# Fitting a nanobody to a helical face of a DUF465 protein

A helix spends most of its backbone hydrogen bonds on itself, so a binder must largely work with the side chains. On the DUF465 domain-containing protein from Adhaeribacter, the site was mostly helical, with a short loop, and mixed greasy side chains with polar and charged ones. The problem was to cover the former without burying the latter unpaired.

Target sequence: MDKHAKLKELREHLAAFEEETQENNREVAAICQRMLDGKVYGDEANVISQKNSRLKSLEELKIKKRREIKEVESSLQQPLFKS

Starting nanobody: QVQLVESGGGSVQAGGSLRLSCAASGNTSSIVLMGWFRQAPGKEREGVAALLLSGGRAYYADSVKGRFTVSLDNAKNTVYLQMNSLKPEDTALYYCAAKDPTHTSGNRQTFFFQYWGQGTQVTVSA

Modelled complex:
Amino acid sequence: MDKHAKLKELREHLAAFEEETQENNREVAAICQRMLDGKVYGDEANVISQKNSRLKSLEELKIKKRREIKEVESSLQQPLFKS
Amino acid sequence: QVQLVESGGGSVQAGGSLRLSCAASGNTSSIVLMGWFRQAPGKEREGVAALLLSGGRAYYADSVKGRFTVSLDNAKNTVYLQMNSLKPEDTALYYCAAKDPTHTSGNRQTFFFQYWGQGTQVTVSA
Repeated sequence: MDKHAKLKELREHLAAFEEETQENNREVAAICQRMLDGKVYGDEANVISQKNSRLKSLEELKIKKRREIKEVESSLQQPLFKS
Repeated sequence: QVQLVESGGGSVQAGGSLRLSCAASGNTSSIVLMGWFRQAPGKEREGVAALLLSGGRAYYADSVKGRFTVSLDNAKNTVYLQMNSLKPEDTALYYCAAKDPTHTSGNRQTFFFQYWGQGTQVTVSA
């Protein structure tokens, strides 16, 4: 398997996690703003807990993915000279 | 059970500053959101600010943006409201509130927040 193709795949996964992170943050912000305006129902109130839990999981996934990317990048930095 | 105690209220002239504190005690590990609310005489209670405890994101009512800042001291389980450039319109009883999503949500028709303090008075004179 081409290590450059692997690296591209890993970076695409990380980008998807970053996008989901931003979507969750926007949803929480909208709920919090409505709550401050007095427009929140109970079911929307509990969505914050679900999104917060997912945001924590996403952070762990991004850390793991960044580590995997670093490992593949290191394997591409071979010496120029043979021994 | 969670107990919330507000402090730091007082009287100031317009343009002044105050810092409110909300100390949380008890079984606080499940709290995900804390908020500040206020109620002036003859008016309905209104939201002022909220702080999402994971990640520290803060949200503000339009009437206080740029003037008020909410922050957290995790070691003390205390949320602060720094109020700058105070106006007479900011005069109110200020309440701290906390959201515990593990508390029974079947009571949704009454309150978004499960815990409330008794309030601290802020009075801003012209």

All structures and binding effects here were computed, not measured, and may be mistaken. Numbering is sequential along each chain, with no antibody scheme. Mutations were always in the binder, and the residues they touched are the target's. Each mutant came from the parent, the best design so far.

## 1. Glycine 55 to phenylalanine

Binder Gly55, in CDR2, had no steady contact. According to the structural model, phenylalanine greatly increased binding, and this mutant became the parent. The ring lay against target Leu55, Lys56 and Glu59, probably burying hydrocarbon that glycine could not reach. Binder Tyr60 and Lys99 also gained hydrogen bonds to Gln33 and Ala45, respectively.

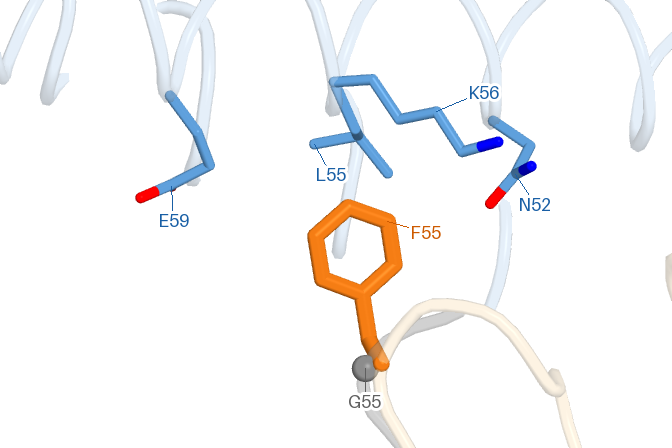
Glycine 55 to phenylalanine, with the old residue gray, the new one orange, and target Asn52, Leu55, Lys56 and Glu59 blue. Throughout, dashed lines are the polar contacts of just the one model drawn; a bond that most other predictions lack is treated as absent in the text.

## 2. Positions 52, 59 and 113

This mutant changed leucine 52 to phenylalanine, tyrosine 59 to glutamine and phenylalanine 113 to valine. Leu52 had touched Asn52, Tyr59 had covered Ala29 and Cys32, and Phe113 had met Met35. Predicted binding was far down against the parent. No reliable pose emerged, so contacts could not identify the culprit.

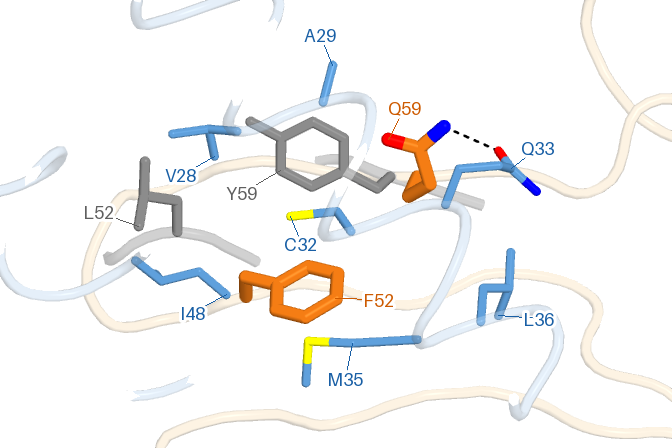
Tyrosine 59 to glutamine and leucine 52 to phenylalanine, with target Val28, Ala29 and Cys32.

## 3. Serine 105 to proline

Binder Ser105, in CDR3, had no lasting partner. Against the parent, the proline mutant tied on predicted affinity and was not kept. Proline found no partner either, which likely explained the indifference.

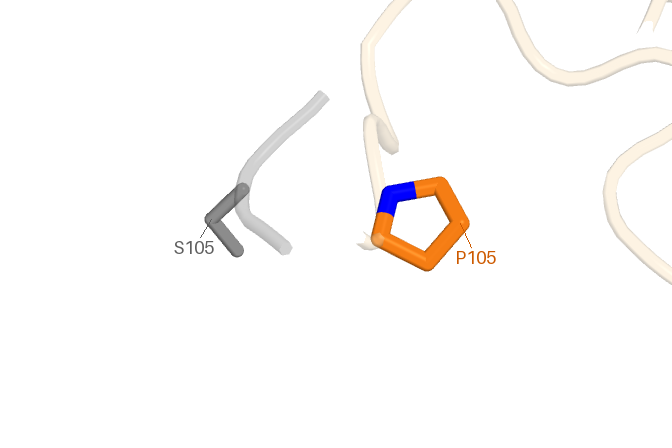
Serine 105 to proline, with the old binder overlaid on the new pose and no target residue near enough to draw.

## 4. Positions 52, 57, 109 and 112

The mutations were leucine 52 to alanine, arginine 57 to lysine, glutamine 109 to tyrosine and phenylalanine 112 to tyrosine. Leu52 had touched Asn52, Arg57 had hydrogen-bonded to Asn25, and Gln109 had grazed Tyr41 and Gly42. Phe112 had nestled among Ile31, Met35, Val40, Ala45 and Ile48. The mutant was modelled as a much weaker binder than its parent, with no trustworthy pose. A hydroxyl in that nonpolar patch may have been costly, but was not tested alone.

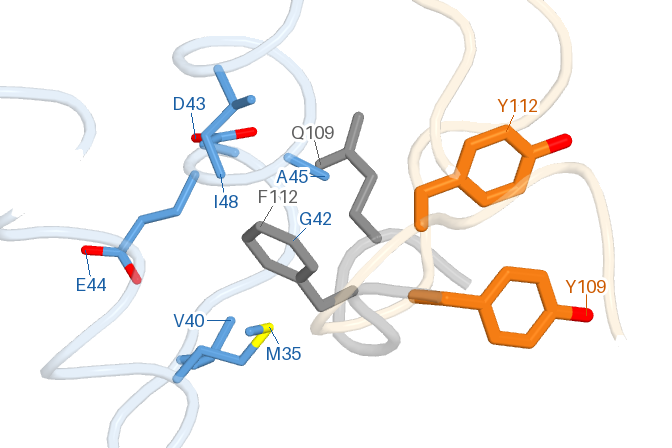
Phenylalanine 112 to tyrosine and glutamine 109 to tyrosine, with target Met35, Val40 and Ala45.

## 5. Serine 54 to glycine

Binder Ser54 had rested against target Lys56. In the glycine mutant, predicted recognition was much poorer. That contact vanished, as did binder Phe37's contact with Met35 and Lys99's hydrogen bond, although binder Leu33 reached Met35. Glycine's flexibility may have unsettled CDR2 and shifted the wider interface.

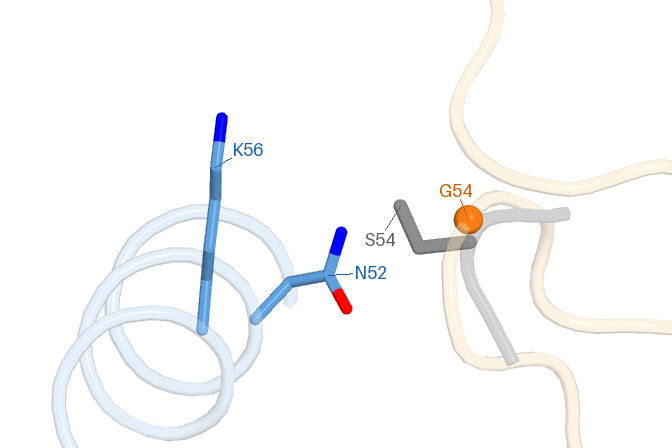
Serine 54 to glycine, with target Asn52 and Lys56.

## 6. Positions 101, 107 and 113

Next came proline 101 to glutamate, asparagine 107 to proline and phenylalanine 113 to methionine. Pro101 had touched Ser49, Asn107 nothing consistently, and Phe113 Met35. With these made, recognition was expected to improve, and the mutant became the parent. Glu101 formed a backbone hydrogen bond with Ser49, Pro107 brushed Val40 through Gly42, Met113 stayed on Met35, and binder Val32 reached Asn52. The new bond or a stiffer CDR3 could have helped.

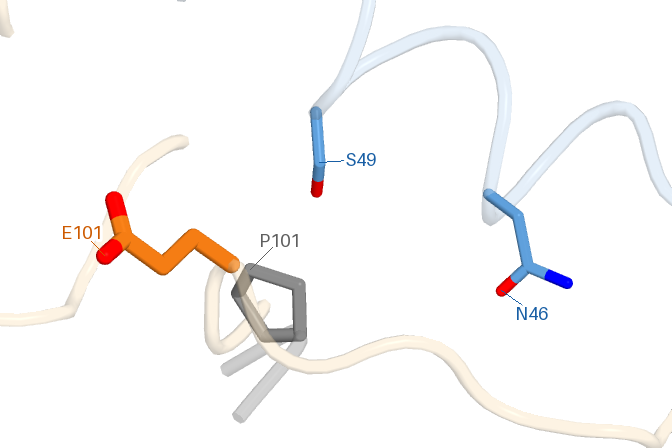
Proline 101 to glutamate, with target Asn46 and Ser49.

## 7. Positions 33, 55, 57 and 100

This mutant changed leucine 33 to isoleucine, phenylalanine 55 to serine, arginine 57 to tyrosine and aspartate 100 to tyrosine. Leu33 had touched Cys32, Phe55 had covered Leu55 and Lys56, Arg57 had bonded to Asn25, and Asp100 had grazed Ser49. In the model, binding decreased sharply. Ile33 moved to Ile48, Ser55 disengaged, Tyr57 met Asn25 without the hydrogen bond, and Tyr100 remained peripheral. Losing the Phe55 ring was a likely contributor.

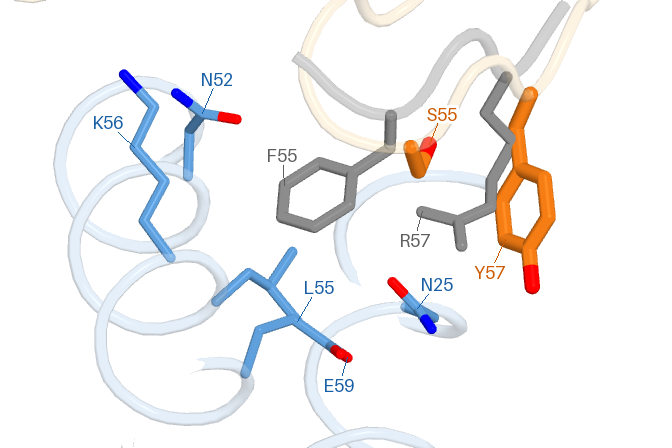
Phenylalanine 55 to serine and arginine 57 to tyrosine, with target Asn25, Leu55 and Lys56.

## 8. Serine 54 to tyrosine

In this parent, binder Ser54 only skimmed Asn52 and Lys56. With tyrosine, computed binding was flat, and the parent stayed. The ring leaned on Lys56, so the position apparently had room for bulk without rewarding it.

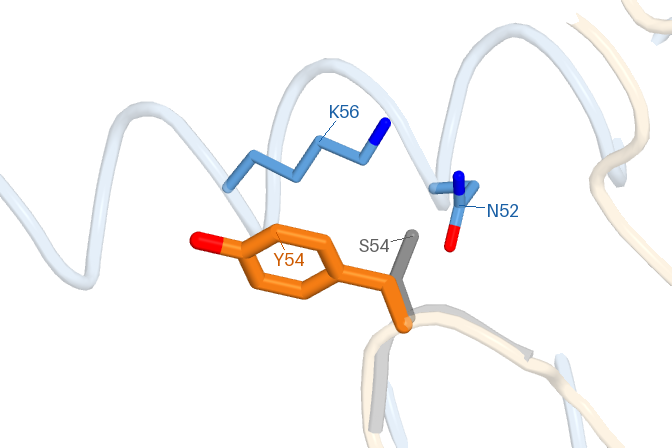
Serine 54 to tyrosine, with target Asn52 and Lys56.

## 9. Positions 32, 59, 101 and 107

The mutations were valine 32 to leucine, tyrosine 59 to phenylalanine, glutamate 101 to serine and proline 107 to leucine. Val32 had touched Asn52, Tyr59 had covered Ala29 and Cys32, Glu101 had bonded to Ser49, and Pro107 had brushed the target loop. Against the parent, the mutant lost on predicted affinity. Leu32 added Ile48 and Ser49, and Phe59 kept its partners. Perhaps outweighing this, the Ser49 bond, position 107's loop contact and binder Leu33's hold on Cys32 disappeared.

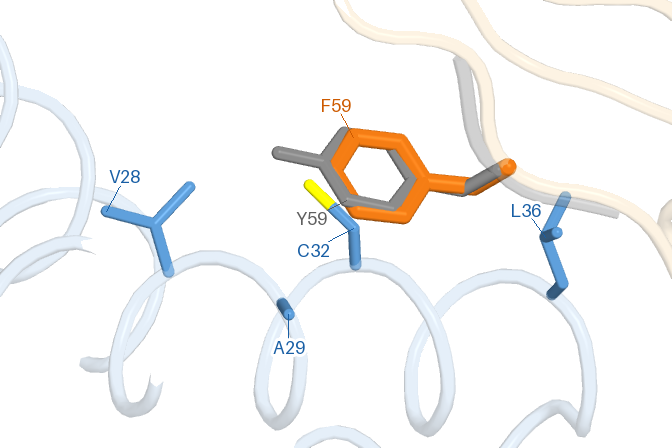
Tyrosine 59 to phenylalanine, with target Val28, Ala29, Cys32 and Leu36.

## 10. Positions 104, 109 and 112

Next came threonine 104 to glutamine, glutamine 109 to serine and phenylalanine 112 to isoleucine. Thr104 had grazed Asn46, Gln109 had bonded to the Met35 backbone, and Phe112 had occupied its nonpolar patch. The mutant was predicted to be neither stronger nor weaker, and was set aside. Gln104 still grazed Asn46, while Ser109 bonded to Gly42, backbone to backbone. Ile112 traded Ile31 for Tyr41, suggesting that an aliphatic side chain could serve here.

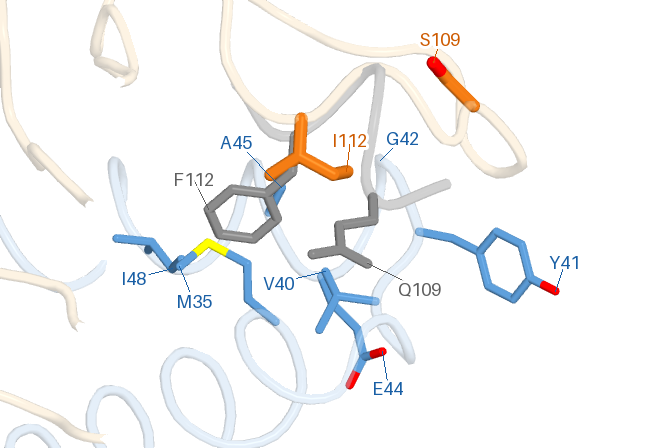
Phenylalanine 112 to isoleucine and glutamine 109 to serine, with target Met35, Val40, Tyr41 and Gly42.

## 11. Positions 50, 52, 55 and 103

This mutant changed alanine 50 to valine, and leucine 52, phenylalanine 55 and histidine 103 each to tyrosine. Phe55 had covered Leu55 and Lys56. The others had made glancing contacts: Ala50 with Met35 and Leu36, Leu52 with Val28 and Asn52, and His103 with Asn46. Modelled recognition was poorer. Yet Val50 and Tyr52 packed more extensively, Tyr52 hydrogen-bonded to Asn52, and binder Glu101 formed a salt bridge with Lys56. Tyr55 left Lys56 for Thr21 and Asn25, but the contacts did not clearly explain the loss.

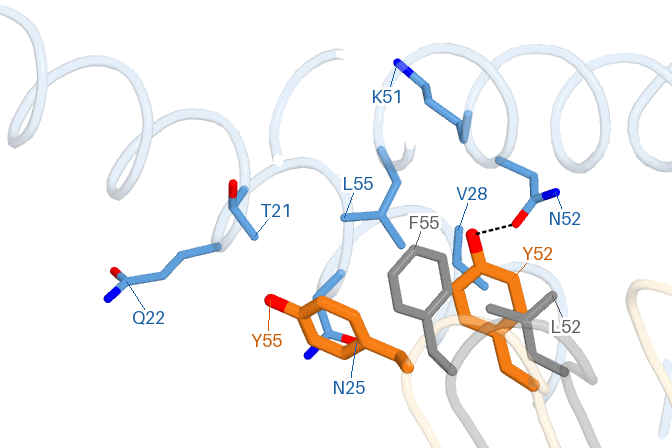
Phenylalanine 55 and leucine 52 each to tyrosine, with target Thr21, Asn25, Val28, Asn52 and Leu55.

## 12. Positions 54, 106 and 112

The mutations were serine 54 to histidine, glycine 106 to lysine and phenylalanine 112 to tryptophan. Ser54 had skimmed Asn52 and Lys56, Gly106 had brushed Gly42, and Phe112 had touched Ile31, Met35, Val40 and Ala45. With these made, recognition was expected to deteriorate. His54 nevertheless hydrogen-bonded to Glu59, and Trp112 to the Val40 backbone, while Lys106 hardly engaged. Tryptophan lost Ile31, but so had isoleucine in a tie, leaving the cause unclear.

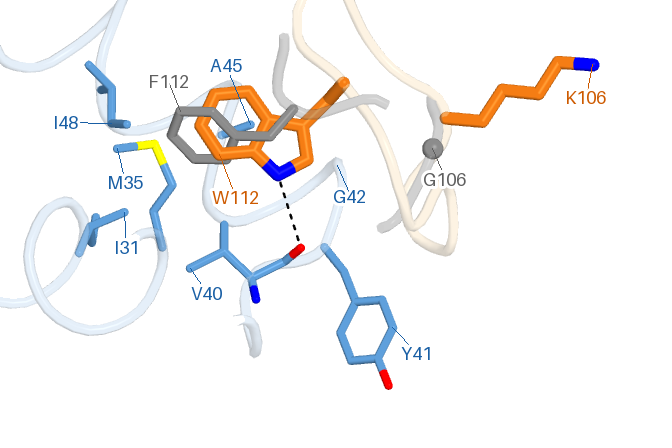
Phenylalanine 112 to tryptophan and glycine 106 to lysine, with target Ile31, Met35, Val40 and Gly42.

## 13. Lysine 99 to phenylalanine

Binder Lys99 had lain against Ala45 and Ile48, hydrogen-bonding to the Ala45 backbone. According to the model, phenylalanine left binding essentially unaffected, and it was not kept. It retained both packing partners without the bond, suggesting that nonpolar contact could stand in for the amine.

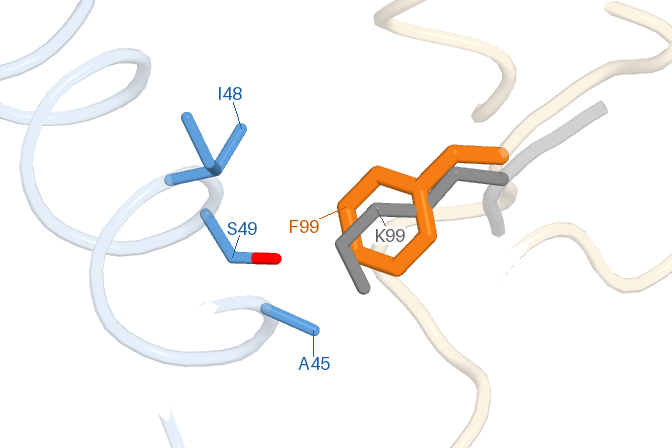
Lysine 99 to phenylalanine, with target Ala45, Ile48 and Ser49.

## 14. Positions 55, 59 and 112

Next came phenylalanine 55 to tyrosine, tyrosine 59 to glycine and phenylalanine 112 to proline. The old rings had covered the patches around target Leu55, Cys32 and Met35, respectively. Predicted binding was steeply down against the parent. No dependable pose was found, plausibly because two large packing groups went at once.

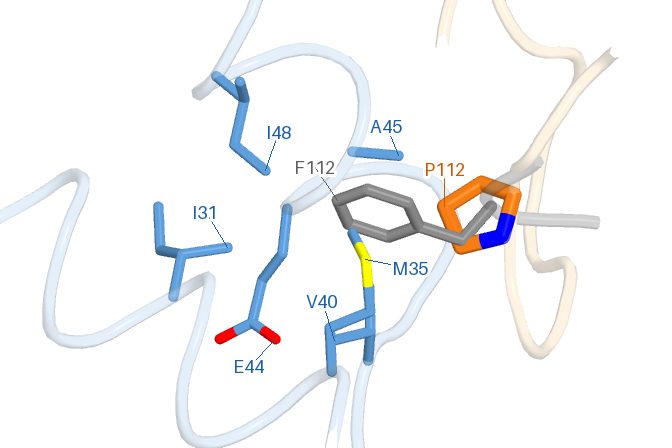
Phenylalanine 112 to proline, with target Ile31, Met35, Val40 and Ala45.

## 15. Positions 53, 99, 105 and 109

This mutant changed leucine 53 to valine, lysine 99 to leucine, serine 105 to proline and glutamine 109 to serine. Leu53 and Ser105 had lacked steady partners, while Lys99 and Gln109 had bonded to the backbones of Ala45 and Met35. The mutant won on predicted affinity and replaced the parent.

Val53 stayed uninvolved, Leu99 lay against Ala45 and Ile48, Pro105 settled onto Gly42 and Ala45, and Ser109 made the backbone bond with Gly42. Binder Leu52 and Pro107 also packed against Val28 and Asp43, respectively. Since Pro105 and Ser109 had each appeared in ties, the gain may have depended on the combination.

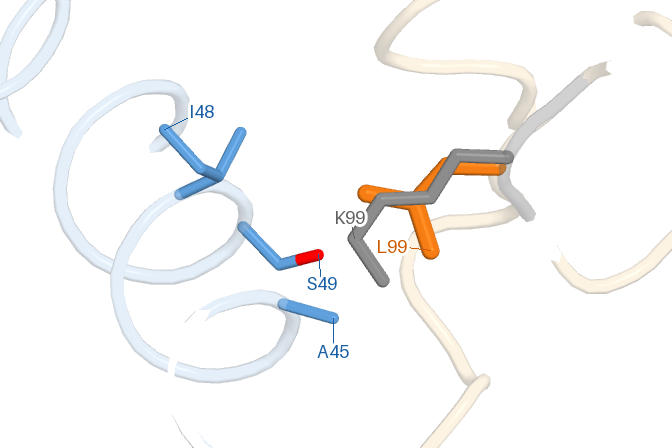
Lysine 99 to leucine, with target Ala45, Ile48 and Ser49.

## 16. Positions 104, 111 and 112

The mutations were threonine 104 to glutamine, phenylalanine 111 to aspartate and phenylalanine 112 to isoleucine. Thr104 had grazed Asn46, Phe111 had grazed Gly42, and Phe112 had filled its patch, now including Glu44. The mutant was modelled as about as strong as the parent, which stayed. Gln104 disengaged, Asp111 remained marginal, and binder Leu99 lost Ile48. Ile112 still covered Met35, Val40 and Ala45, which apparently sufficed.

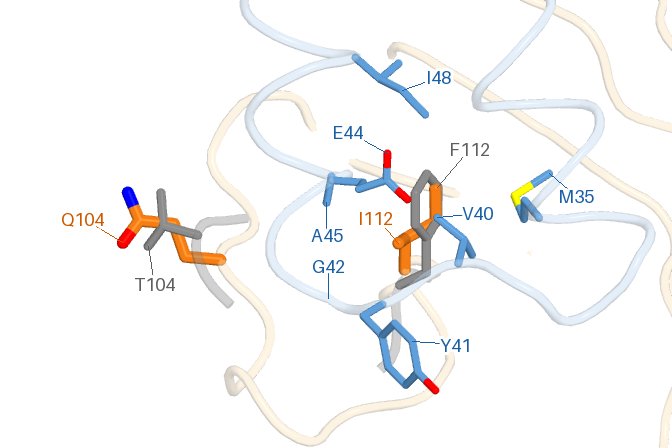
Phenylalanine 112 to isoleucine and threonine 104 to glutamine, with target Met35, Val40 and Ala45.

## 17. Positions 33, 104 and 109

Next came leucine 33 to tyrosine, threonine 104 to tyrosine and serine 109 to lysine. Leu33 had touched Cys32 and Met35, Thr104 had grazed Asn46, and Ser109 had bonded to Gly42. Predicted recognition was much poorer. Tyr33 added a hydrogen bond to the Cys32 backbone, Tyr104 leaned on Asn46, and Lys109 kept the Gly42 bond. However, binder Val32, Phe37 and Leu99 lost Asn52, Met35 and Ile48, respectively, so the added bulk may have displaced established packing.

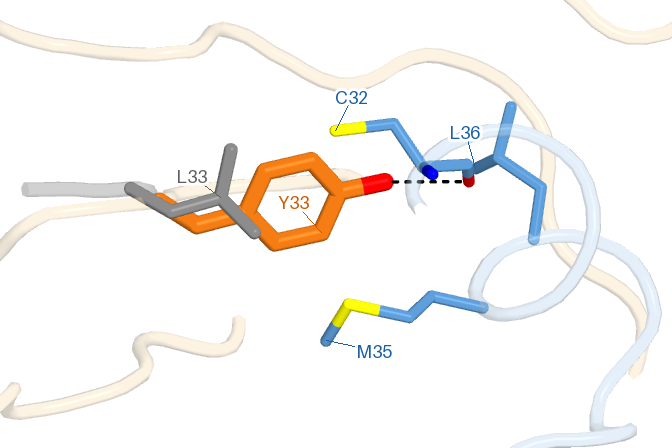
Leucine 33 to tyrosine, with target Cys32, Met35 and Leu36.

## 18. Positions 32, 55, 107 and 112

This mutant changed valine 32 to phenylalanine, phenylalanine 55 to isoleucine, proline 107 to alanine and phenylalanine 112 to tyrosine. Val32 had touched Asn52, Phe55 Leu55 and Lys56, Pro107 Asp43, and Phe112 its usual patch. With these made, recognition was expected to deteriorate badly. Phe32 added Ile48 and Ser49, but Ile55 and Ala107 made only faint contact, and Tyr112 kept just Val40 and Ala45. Eroding both hydrophobic anchors probably outweighed the gains.

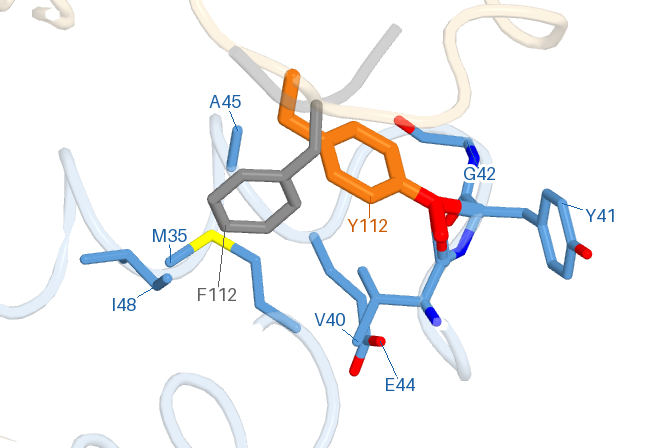
Phenylalanine 112 to tyrosine, with target Met35, Val40 and Ala45.

## What this target wants from a binder

The best design was mutant 15, which also carried the mutations of mutants 1 and 6. It had a confidently modelled interface and was predicted to bind far better than the start.

Final nanobody: QVQLVESGGGSVQAGGSLRLSCAASGNTSSIVLMGWFRQAPGKEREGVAALLVSFGRAYYADSVKGRFTVSLDNAKNTVYLQMNSLKPEDTALYYCAALDETHTPGPRSTFFMQYWGQGTQVTVSA

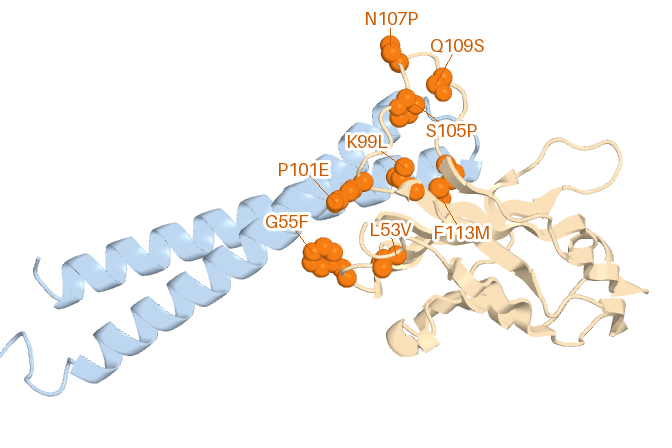
The final complex, with the target pale blue, the binder pale orange and side chains that differ from the start as orange spheres.

The predictions favored hydrophobic cover across the site. The clearest case was binder Phe55 on target Leu55 and Lys56, the only mutation to bring a gain alone. Binder position 112 suited phenylalanine or isoleucine against Met35, Val40 and Ala45. Binder Leu33, Phe37 and Met113 also gathered around Met35, Tyr59 covered Ala29 and Cys32, and position 99 accepted a nonpolar side chain on Ala45 and Ile48. Near target Gly42, the favored CDR3 combined Pro105, Pro107 and a backbone hydrogen bond from Ser109.

The predictions argued against glycine at binder position 54. Less certainly, because these came with other mutations, they disfavored replacing Phe55 or Tyr59, putting aromatics at 33 or 52, and putting tyrosine, tryptophan or proline at 112. Extra hydrogen bonds and salt bridges often appeared in mutants predicted to be weaker, so preserving the hydrophobic fit looked more valuable than adding polar contacts.